A minibinder against a bacterial SDR family oxidoreductase

An isoleucine in one of this oxidoreductase's strands offers a partner both a branched hydrocarbon side chain and a backbone open to hydrogen bonding. Around it lies a broad site of helices, strands and loops. The structures and outcomes described here reflect how a predictive model sees the interface, and none comes from an experiment.

Target sequence: FDLFNKADMVADPGETAYALTKAAIVGLTKSLAVEYAQSGIRVNAICPGYVRTPMAESIARQSNPEDPESVLTEMAKAIPMRRLADPLEVGELAAFLASDESSYLTGTQNVIDGGSTLPETVSVGI

Starting binder, 83 residues: PPYGGLSDEEILAFIAEYLRQIGDLMLERLERRGQDVDELREIVEIGQRILVEIAAAAPSPEARAALAGSYLVMPPRRLRRRR

Modelled complex:
């Protein structure tokens, strides 16, 4: 947890609460996965980034009624893939994780964010 | 992610709608693959209500945002194919 890394947001109490909550959800996922593995129940988490939802579109319209798309385009500049995710893309990942095609996946964190968290190089499972 | 200018009620409505949308898309995908999702649909609906209640009890807007950005997938042991 780097005090000077704004991507980790250590110096901002709101960002610290956000990061701690995310870590807790990942930990819960792993604990549940281990607890229910012998019952044949798998538990995986999805961690989306910015998704083009009706709420995101409503915020864009409120921010710039004359050109709401420009608001979404500006948000997308922070995303390496330069667009918000379509909710269908998140739903497809959820369906994969619910299906037998992912039968050996449990306790996983599945980030689907168009690369938005890559500047935060936190080691995972090494 | 900016949540400025939104009331707690508006944020909770967003979370509820988001969870519903993702669940519907997941179920539609599984149905297209020929799987019987009736039992899973009930589990998804219960989980959505629980997650919204947890978000409503969240201690801060940032904790609510983290919950909204997470989705736990806990399928039943086995999905059956539709007849």
């Amino acid at each position: 947890f780097d005090l000077f890394n704004k991507a980790d947001m250590v110096a901002d109490p709101g960002e610290t609460a956000y990061a701690l909550t995310k870590a807790a959800i990942v930990g819960l996922t792993k604990s549940l996965a281990v607890e229910y593995a012998q019952s044949g129940i798998r538990v995986n988490a999805i961690c989306p980034g910015y998704v083009r939802t009706p709420m995101a579109e409503s915020i864009a319209r409120q921010s710039n009624p004359e050109d709401p798309e420009s608001v979404l385009t500006e948000m997308a500049k922070a995303i390496p893939m330069r667009r918000l995710a379509d909710p269908l893309e998140v739903g497809e990942l959820a369906a994969f994780l619910a299906s037998d095609e992912s039968s050996y996946l449990t306790g996983t964190q599945n980030v689907i964010d168009g690369g938005s968290t890559l500047p935060e190089t936190v080691s995972v499972g090494i | 992610p900016p949540y400025g200018g939104l009331s707690d009620e508006e944020i909770l409505a967003f979370i509820a709608e988001y969870l519903r949308q993702i669940g519907d898309l997941m179920l539609e995908r599984l149905e297209r693959r020929g799987q019987d999702v009736d039992e899973l649909r009930e589990i998804v609906e219960i989980g959505q209500r629980i997650l919204v209640e947890i978000a409503a009890a969240a201690p801060s807007p940032e904790a609510r945002a983290a919950l909204a950005g997470s989705y736990l997938v806990m399928p039943p042991r086995r999905l059956r194919r539709r007849r």

The binder lays its first and third helices against the target's helices and runs a strand alongside the target's Arg42 to Ile46. Each round mutates the best design so far and is judged against it. Mutations are always in the binder, and the residues they touch belong to the target.

Round 1. Leu25Tyr replaces a first-helix leucine resting on Pro87 and Leu88, and Val73Phe replaces a strand valine nestled among Ile46, Ala94, Leu97 and Ala98. The variant ranks lower and is dropped. The model cannot place it with confidence, so no new contacts can be read. Either ring may be too large for the space it inherits.

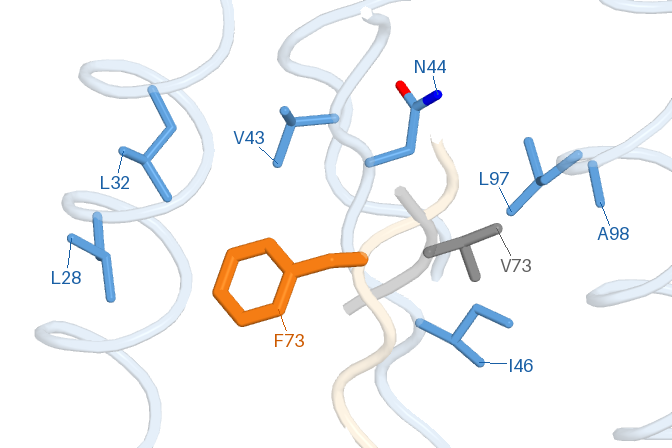
Val73Phe near the target's Ile46, Leu97 and Ala98, with the old side chain in gray, the new one in orange and target residues in blue. Only one of the repeated predictions is pictured each time, with dashes for its possible hydrogen bonds; a bond that most other predictions lack is treated as absent in the text.

Round 2. Arg29Glu and Leu30Ala alter the first helix, where the arginine forms a salt bridge with Glu92 and the leucine touches Ala95 and Ser99. Arg77Glu changes a loop residue lying against Ser39 and Gly40. Predicted affinity decreases, and the starting design stays. No reliable pose emerges. An acid facing the target's Glu92 is a plausible liability, though the mutations are not separated.

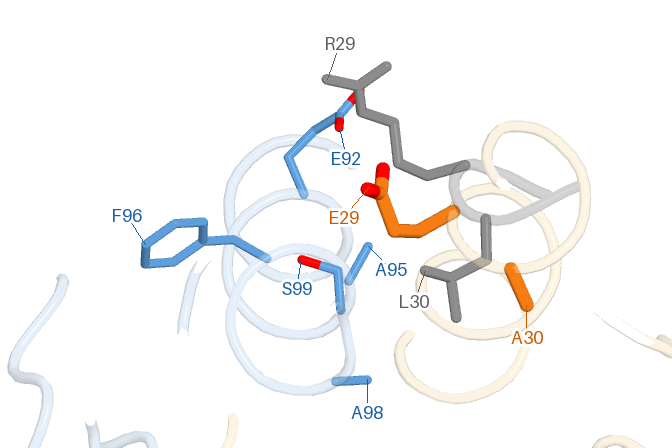
Arg29Glu and Leu30Ala, overlaid on the earlier design's pose, near the target's Glu92, Ala95 and Ser99.

Round 3. Leu6Phe enlarges a loop residue that grazes Met55 and Ile59, Tyr18Phe removes the hydroxyl from a first-helix ring on Thr53, and Pro75Ala changes a strand residue against Arg42 and Ala98. The design ranks far higher, and all three are carried forward. The binder's Phe6 reaches Ser58, Ile59 and Gln62, Phe18 keeps Thr53, and Ala75 makes a backbone hydrogen bond with Arg42. Alanine has the amide hydrogen that proline lacks, which probably extends the strand pairing, but the credit belongs to the group.

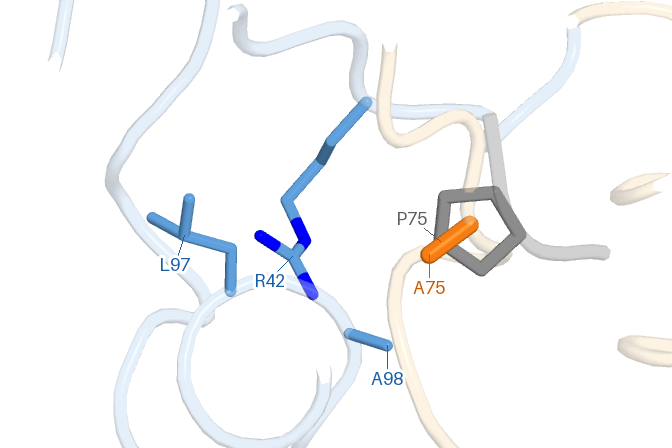
Pro75Ala beside the target's Arg42, Leu97 and Ala98.

Round 4. Leu25Arg puts a charge in place of the leucine on Pro87 and Leu88, while Leu67Val shortens a third-helix residue on Thr21 and Ile25. The pair is predicted to be very damaging and is discarded. The arginine forms a salt bridge with Glu92 but leaves Pro87, and the valine loses Thr21. The new ion pair apparently cannot repay the lost close packing.

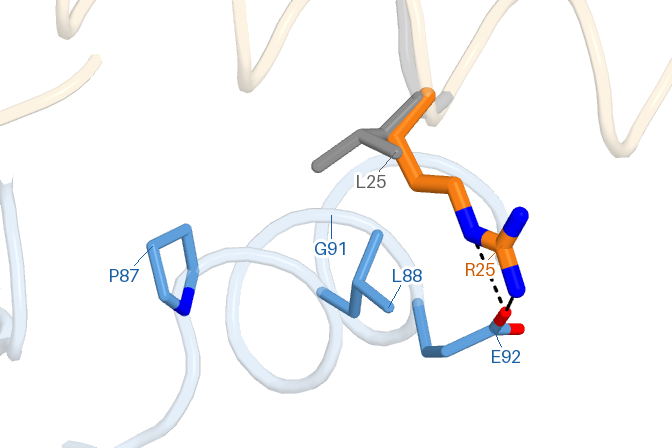
Leu25Arg among the target's Pro87, Leu88, Gly91 and Glu92.

Round 5. Glu62Tyr changes a third-helix residue next to Gly14, and Met74Gln changes a strand residue lying on Tyr36, Ile41 and Val43. This variant is predicted to bind much more weakly and is set aside. The tyrosine finds Ala17 and Leu20, but the glutamine holds no steady contact and the binder shifts. A polar amide is probably a poor substitute for methionine on that hydrophobic patch.

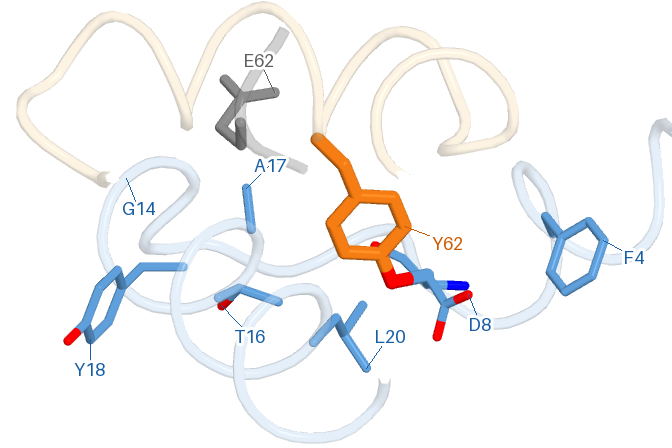
Glu62Tyr near the target's Gly14, Ala17 and Leu20.

Round 6. Ala58Met and Ala68Ser change two loop alanines, neither in steady contact with the target. Predicted affinity increases, making this the best design so far. The methionine only brushes Ala24, and the serine just reaches Pro48, Thr53 and Met55. Elsewhere, the binder's Phe6 gains Met55 and its Phe14 gains Pro54 and Ser58. The benefit may be indirect, arising from how these rings settle.

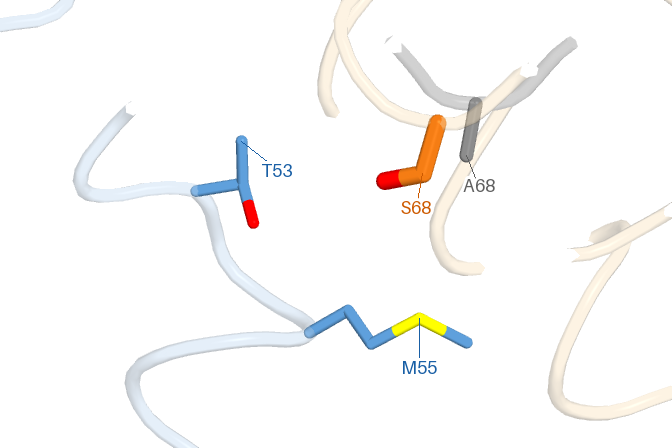
Ala68Ser near the target's Thr53 and Met55.

Round 7. Arg33Lys swaps the first-helix base paired with Glu101, and Leu51Phe enlarges a second-helix residue at the fringe of Ile25. The result ranks far worse, and neither is kept. Lysine preserves the salt bridge, while the phenylalanine has no steady target contact. The binder's Phe6 loses Met55, and its Glu17 and Phe18 lose Pro54. Added bulk may disturb the binder's own helix packing, although the local contacts do not explain so large a drop.

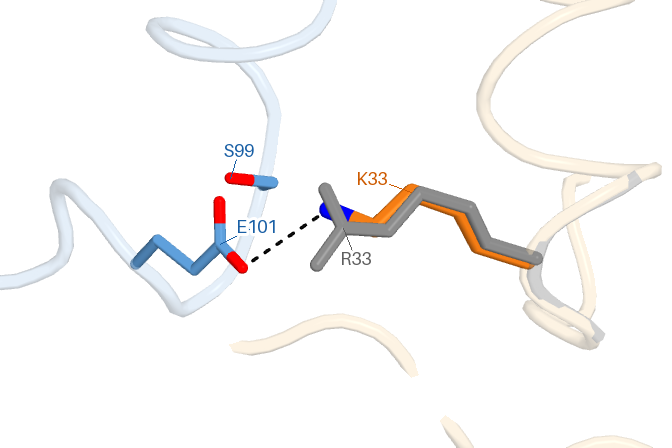
Arg33Lys beside the target's Ser99 and Glu101.

Round 8. Phe6Leu, Phe18Tyr and Ala75Pro restore three starting residues. Going in, the binder's Phe6 touches Met55, Ser58, Ile59 and Gln62; Phe18 covers Val51, Thr53, Pro54 and Pro87; and Ala75 bonds to the backbone of Arg42. Predicted affinity decreases sharply, so the reversal is rejected. The binder's placement becomes uncertain. This supports the value of the round 3 group without showing which member matters most.

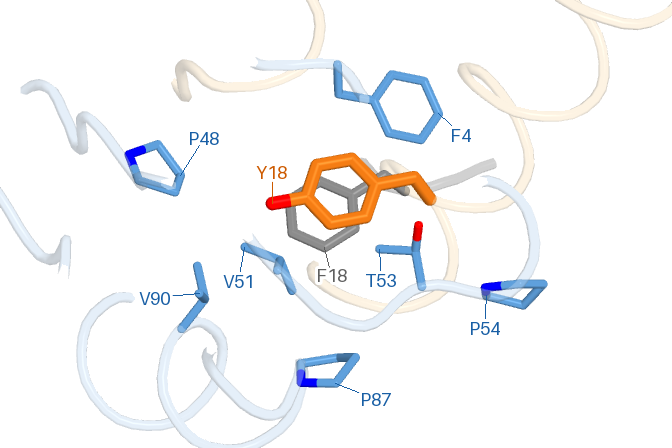
Phe18Tyr among the target's Val51, Thr53, Pro54 and Pro87.

Round 9. Phe6Leu again shrinks the ring on the Met55 to Gln62 stretch, now with Arg77Leu, at a loop arginine hydrogen-bonded to the backbones of Ala37 and Gly40. The variant ranks lower and goes no further. The binder's Leu6 has no steady contact, and its Phe14 loses Pro54 and Ser58. Leu77 keeps the Gly40 bond and touches Arg42, but gives up Ala37. Losses at either end could be responsible.

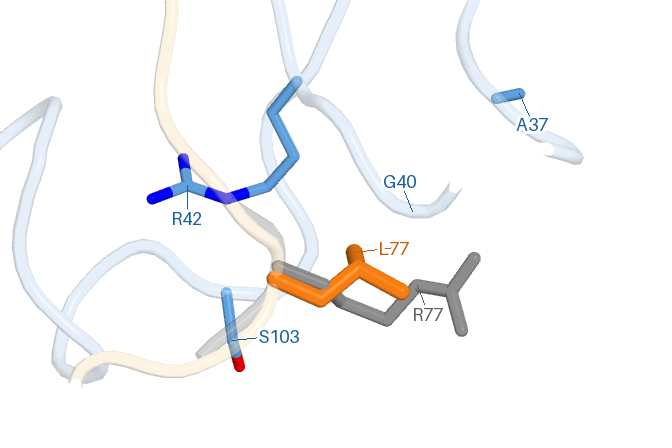
Arg77Leu near the target's Ala37, Gly40 and Arg42.

Round 10. Phe18Met replaces the ring between Val51, Thr53, Pro54 and Pro87. Leu67Lys changes the residue on Thr21 and Ile25, and Met74Ile the one on Tyr36, Ile41 and Val43. Much weaker binding is predicted, and the best design so far stands. No dependable pose is found. Three hydrophobic contacts change shape at once, and one acquires a charge that may be costly to bury.

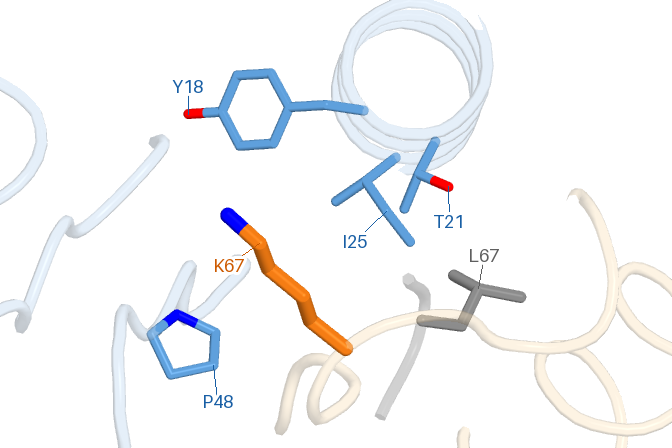
Leu67Lys, overlaid on the earlier design's pose, near the target's Tyr18, Thr21 and Ile25.

Round 11. In the first helix, Phe14Leu trims a ring on Pro54, Met55 and Ser58, and Met26Tyr replaces a flexible chain across Ala94, Ala95 and Ala98. The design ranks much lower and is abandoned. Its binding mode is unresolved. Leucine may cover too little surface, or a rigid tyrosine may fit poorly against the target's alanines.

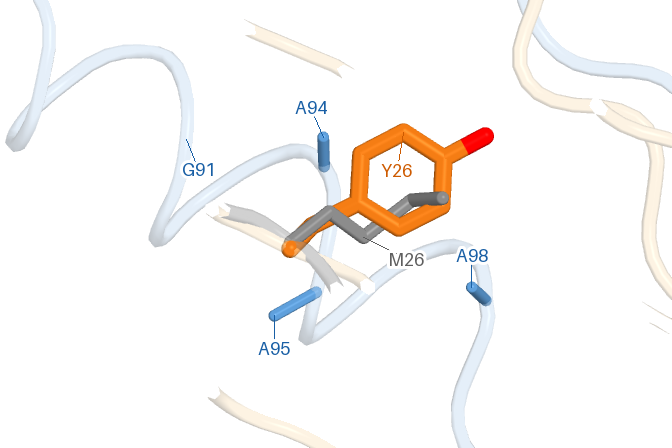
Met26Tyr facing the target's Gly91, Ala94, Ala95 and Ala98.

Round 12. Ile43Leu reshapes a second-helix residue touching Ile41, and Arg77Glu reverses the charge of the loop residue bonded to Ala37 and Gly40. The combination is predicted to be advantageous, and both are adopted. The leucine stays on Ile41, and the glutamate keeps the Gly40 backbone bond while losing Ala37. These contacts do not explain the gain, though an acid may suit the nearby Arg42 of the target. Arg77Glu was also in round 2, so that result probably owed more to its companions.

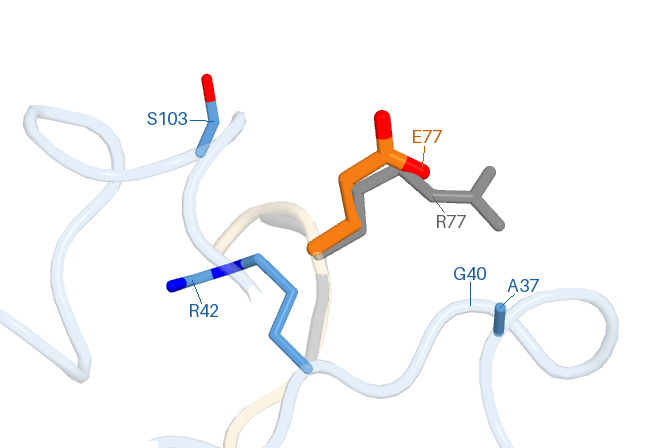
Arg77Glu near the target's Ala37, Gly40 and Arg42.

Round 13. Ser70Asp puts an acid at a loop position skimming Ile46 and Pro48. Tyr71Phe removes the hydroxyl from a strand residue that lies on Ile46 and pairs with its backbone. This design ranks worse and is not retained. The aspartate forms a salt bridge with Lys22, and the phenylalanine adds Ala94. However, the binder's Phe6 and Phe14 both lose Ser58, and Phe14 loses Pro54, suggesting that local gains come at the expense of fit elsewhere.

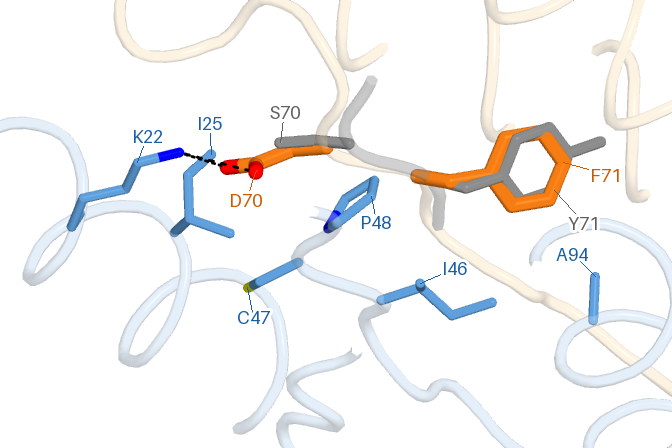
Ser70Asp and Tyr71Phe near the target's Lys22, Ile46 and Ala94.

Round 14. Ala75Leu enlarges the strand residue that touches Ala98 and bonds to Arg42, and Arg78Lys changes a loop residue marginally in contact with Asp100 and Ser103. The variant ranks far lower and is dropped. Leucine keeps both interactions and lysine grazes Gly40, but the binder shifts and its Phe14 leaves Pro54 and Ser58. The backbone bond alone seems insufficient, and position 75 may also need to be small.

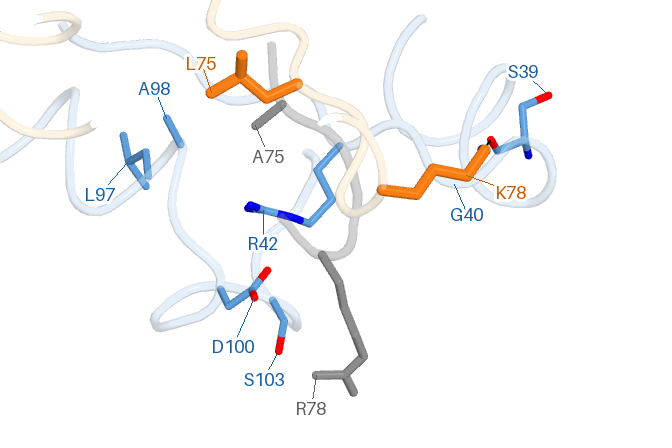
Ala75Leu and Arg78Lys near the target's Gly40, Arg42, Ala98 and Asp100.

Round 15. Leu51Phe, at the edge of Ile25, joins Ser70Asp and Tyr71Phe, whose original residues lie by Ile46. Predicted affinity decreases steeply, and all three are left behind. The binder's Phe51 now rests on Ile25, Asp70 pairs with Lys22, and Phe71 reaches Val90 and Ala94, while the losses of round 13 recur. Only Leu51Phe distinguishes the two rounds, so it probably adds a penalty, consistent with round 7.

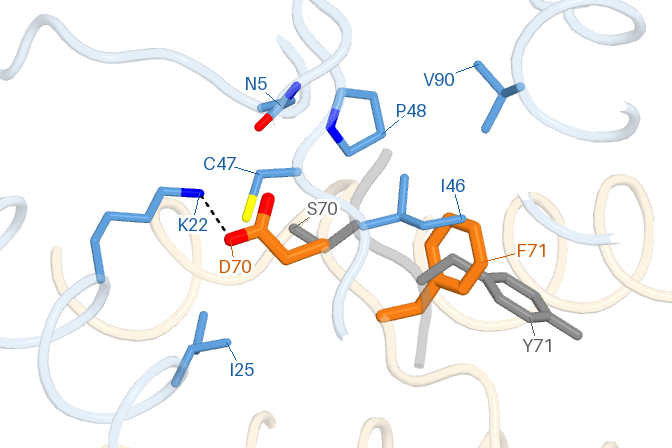
Ser70Asp and Tyr71Phe among the target's Lys22, Ile25, Ile46 and Val90.

Round 16. Val73Ala shrinks the strand residue among Ile46, Ala94, Leu97 and Ala98, and Glu77Asp shortens the acid on Gly40. The variant is predicted to bind more weakly and is not kept. Both backbone bonds survive, to Asn44 and Gly40, and the aspartate touches Arg42. Of the valine's packing partners, alanine retains only Leu97, so an underfilled pocket is the likely cost.

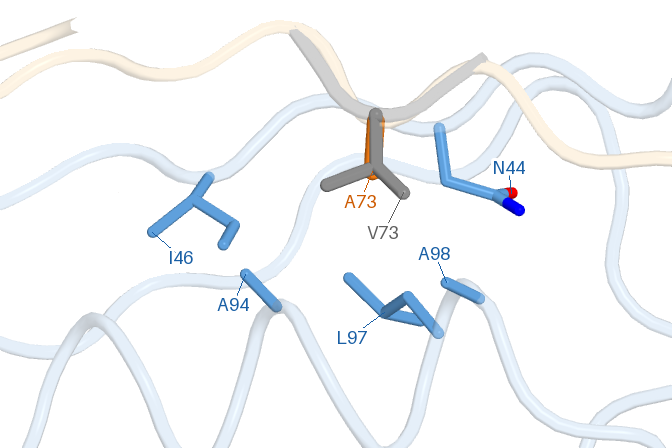
Val73Ala among the target's Ile46, Ala94, Leu97 and Ala98.

Round 17. Phe6Leu reduces the ring on Met55, Ser58 and Ile59, while Ile54Met lengthens a second-helix residue on Leu28. The pair is predicted to be tolerated, ranking about level, and the best design so far is unchanged. The leucine holds Met55 and Ile59, and the methionine spreads over Ala24, Ile25 and Leu28. A small gain may offset a small loss, or the ring at position 6 may matter less than rounds 8 and 9 suggest.

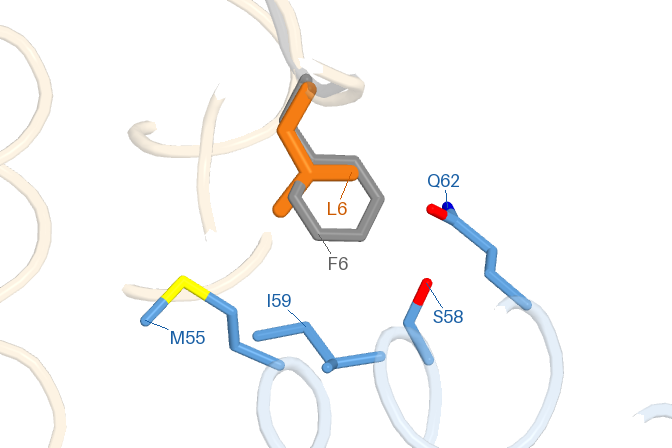
Phe6Leu beside the target's Met55, Ser58, Ile59 and Gln62.

The best design overall comes from round 12 and carries Leu6Phe, Tyr18Phe, Ile43Leu, Ala58Met, Ala68Ser, Pro75Ala and Arg77Glu. It ranks far higher than the start, and its interface is predicted with confidence.

Final binder: PPYGGFSDEEILAFIAEFLRQIGDLMLERLERRGQDVDELRELVEIGQRILVEIAAAMPSPEARAALSGSYLVMAPERLRRRR

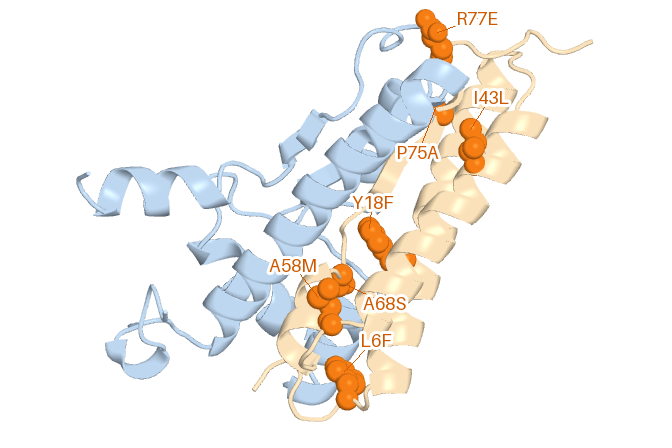
The final complex, with the target in pale blue, the binder in pale orange and side chains that differ from the start as orange spheres.

Because every round combines mutations, preferences at single positions remain inferences. The predictions favor a binder strand paired with the target's Ile46, Asn44 and Arg42 through positions 71, 73 and 75, with a further backbone bond from position 77 to Gly40. Along it, they favor a pocket-filling valine at 73, methionine at 74, a small residue with a free amide hydrogen at 75, and glutamate at 77.

They also favor hydrophobic cover for the target's Val51 to Ile59 stretch, supplied by the binder's Phe14, Phe18 and, less strictly, Phe6. Aliphatic side chains suit the other helical surfaces: the binder's Leu25 on Pro87 and Leu88, Met26 on the alanines around Ala95, and Leu67 on Thr21 and Ile25. The binder's Arg29 and Arg33 meet the target's Glu92 and Glu101.

The modelled results argue against rings at binder positions 25, 26, 51 and 73, charged or polar groups at 25, 67 and 74, an acid at 29, and proline or extra bulk at 75. New salt bridges are not favored where they come with a loss of hydrophobic packing.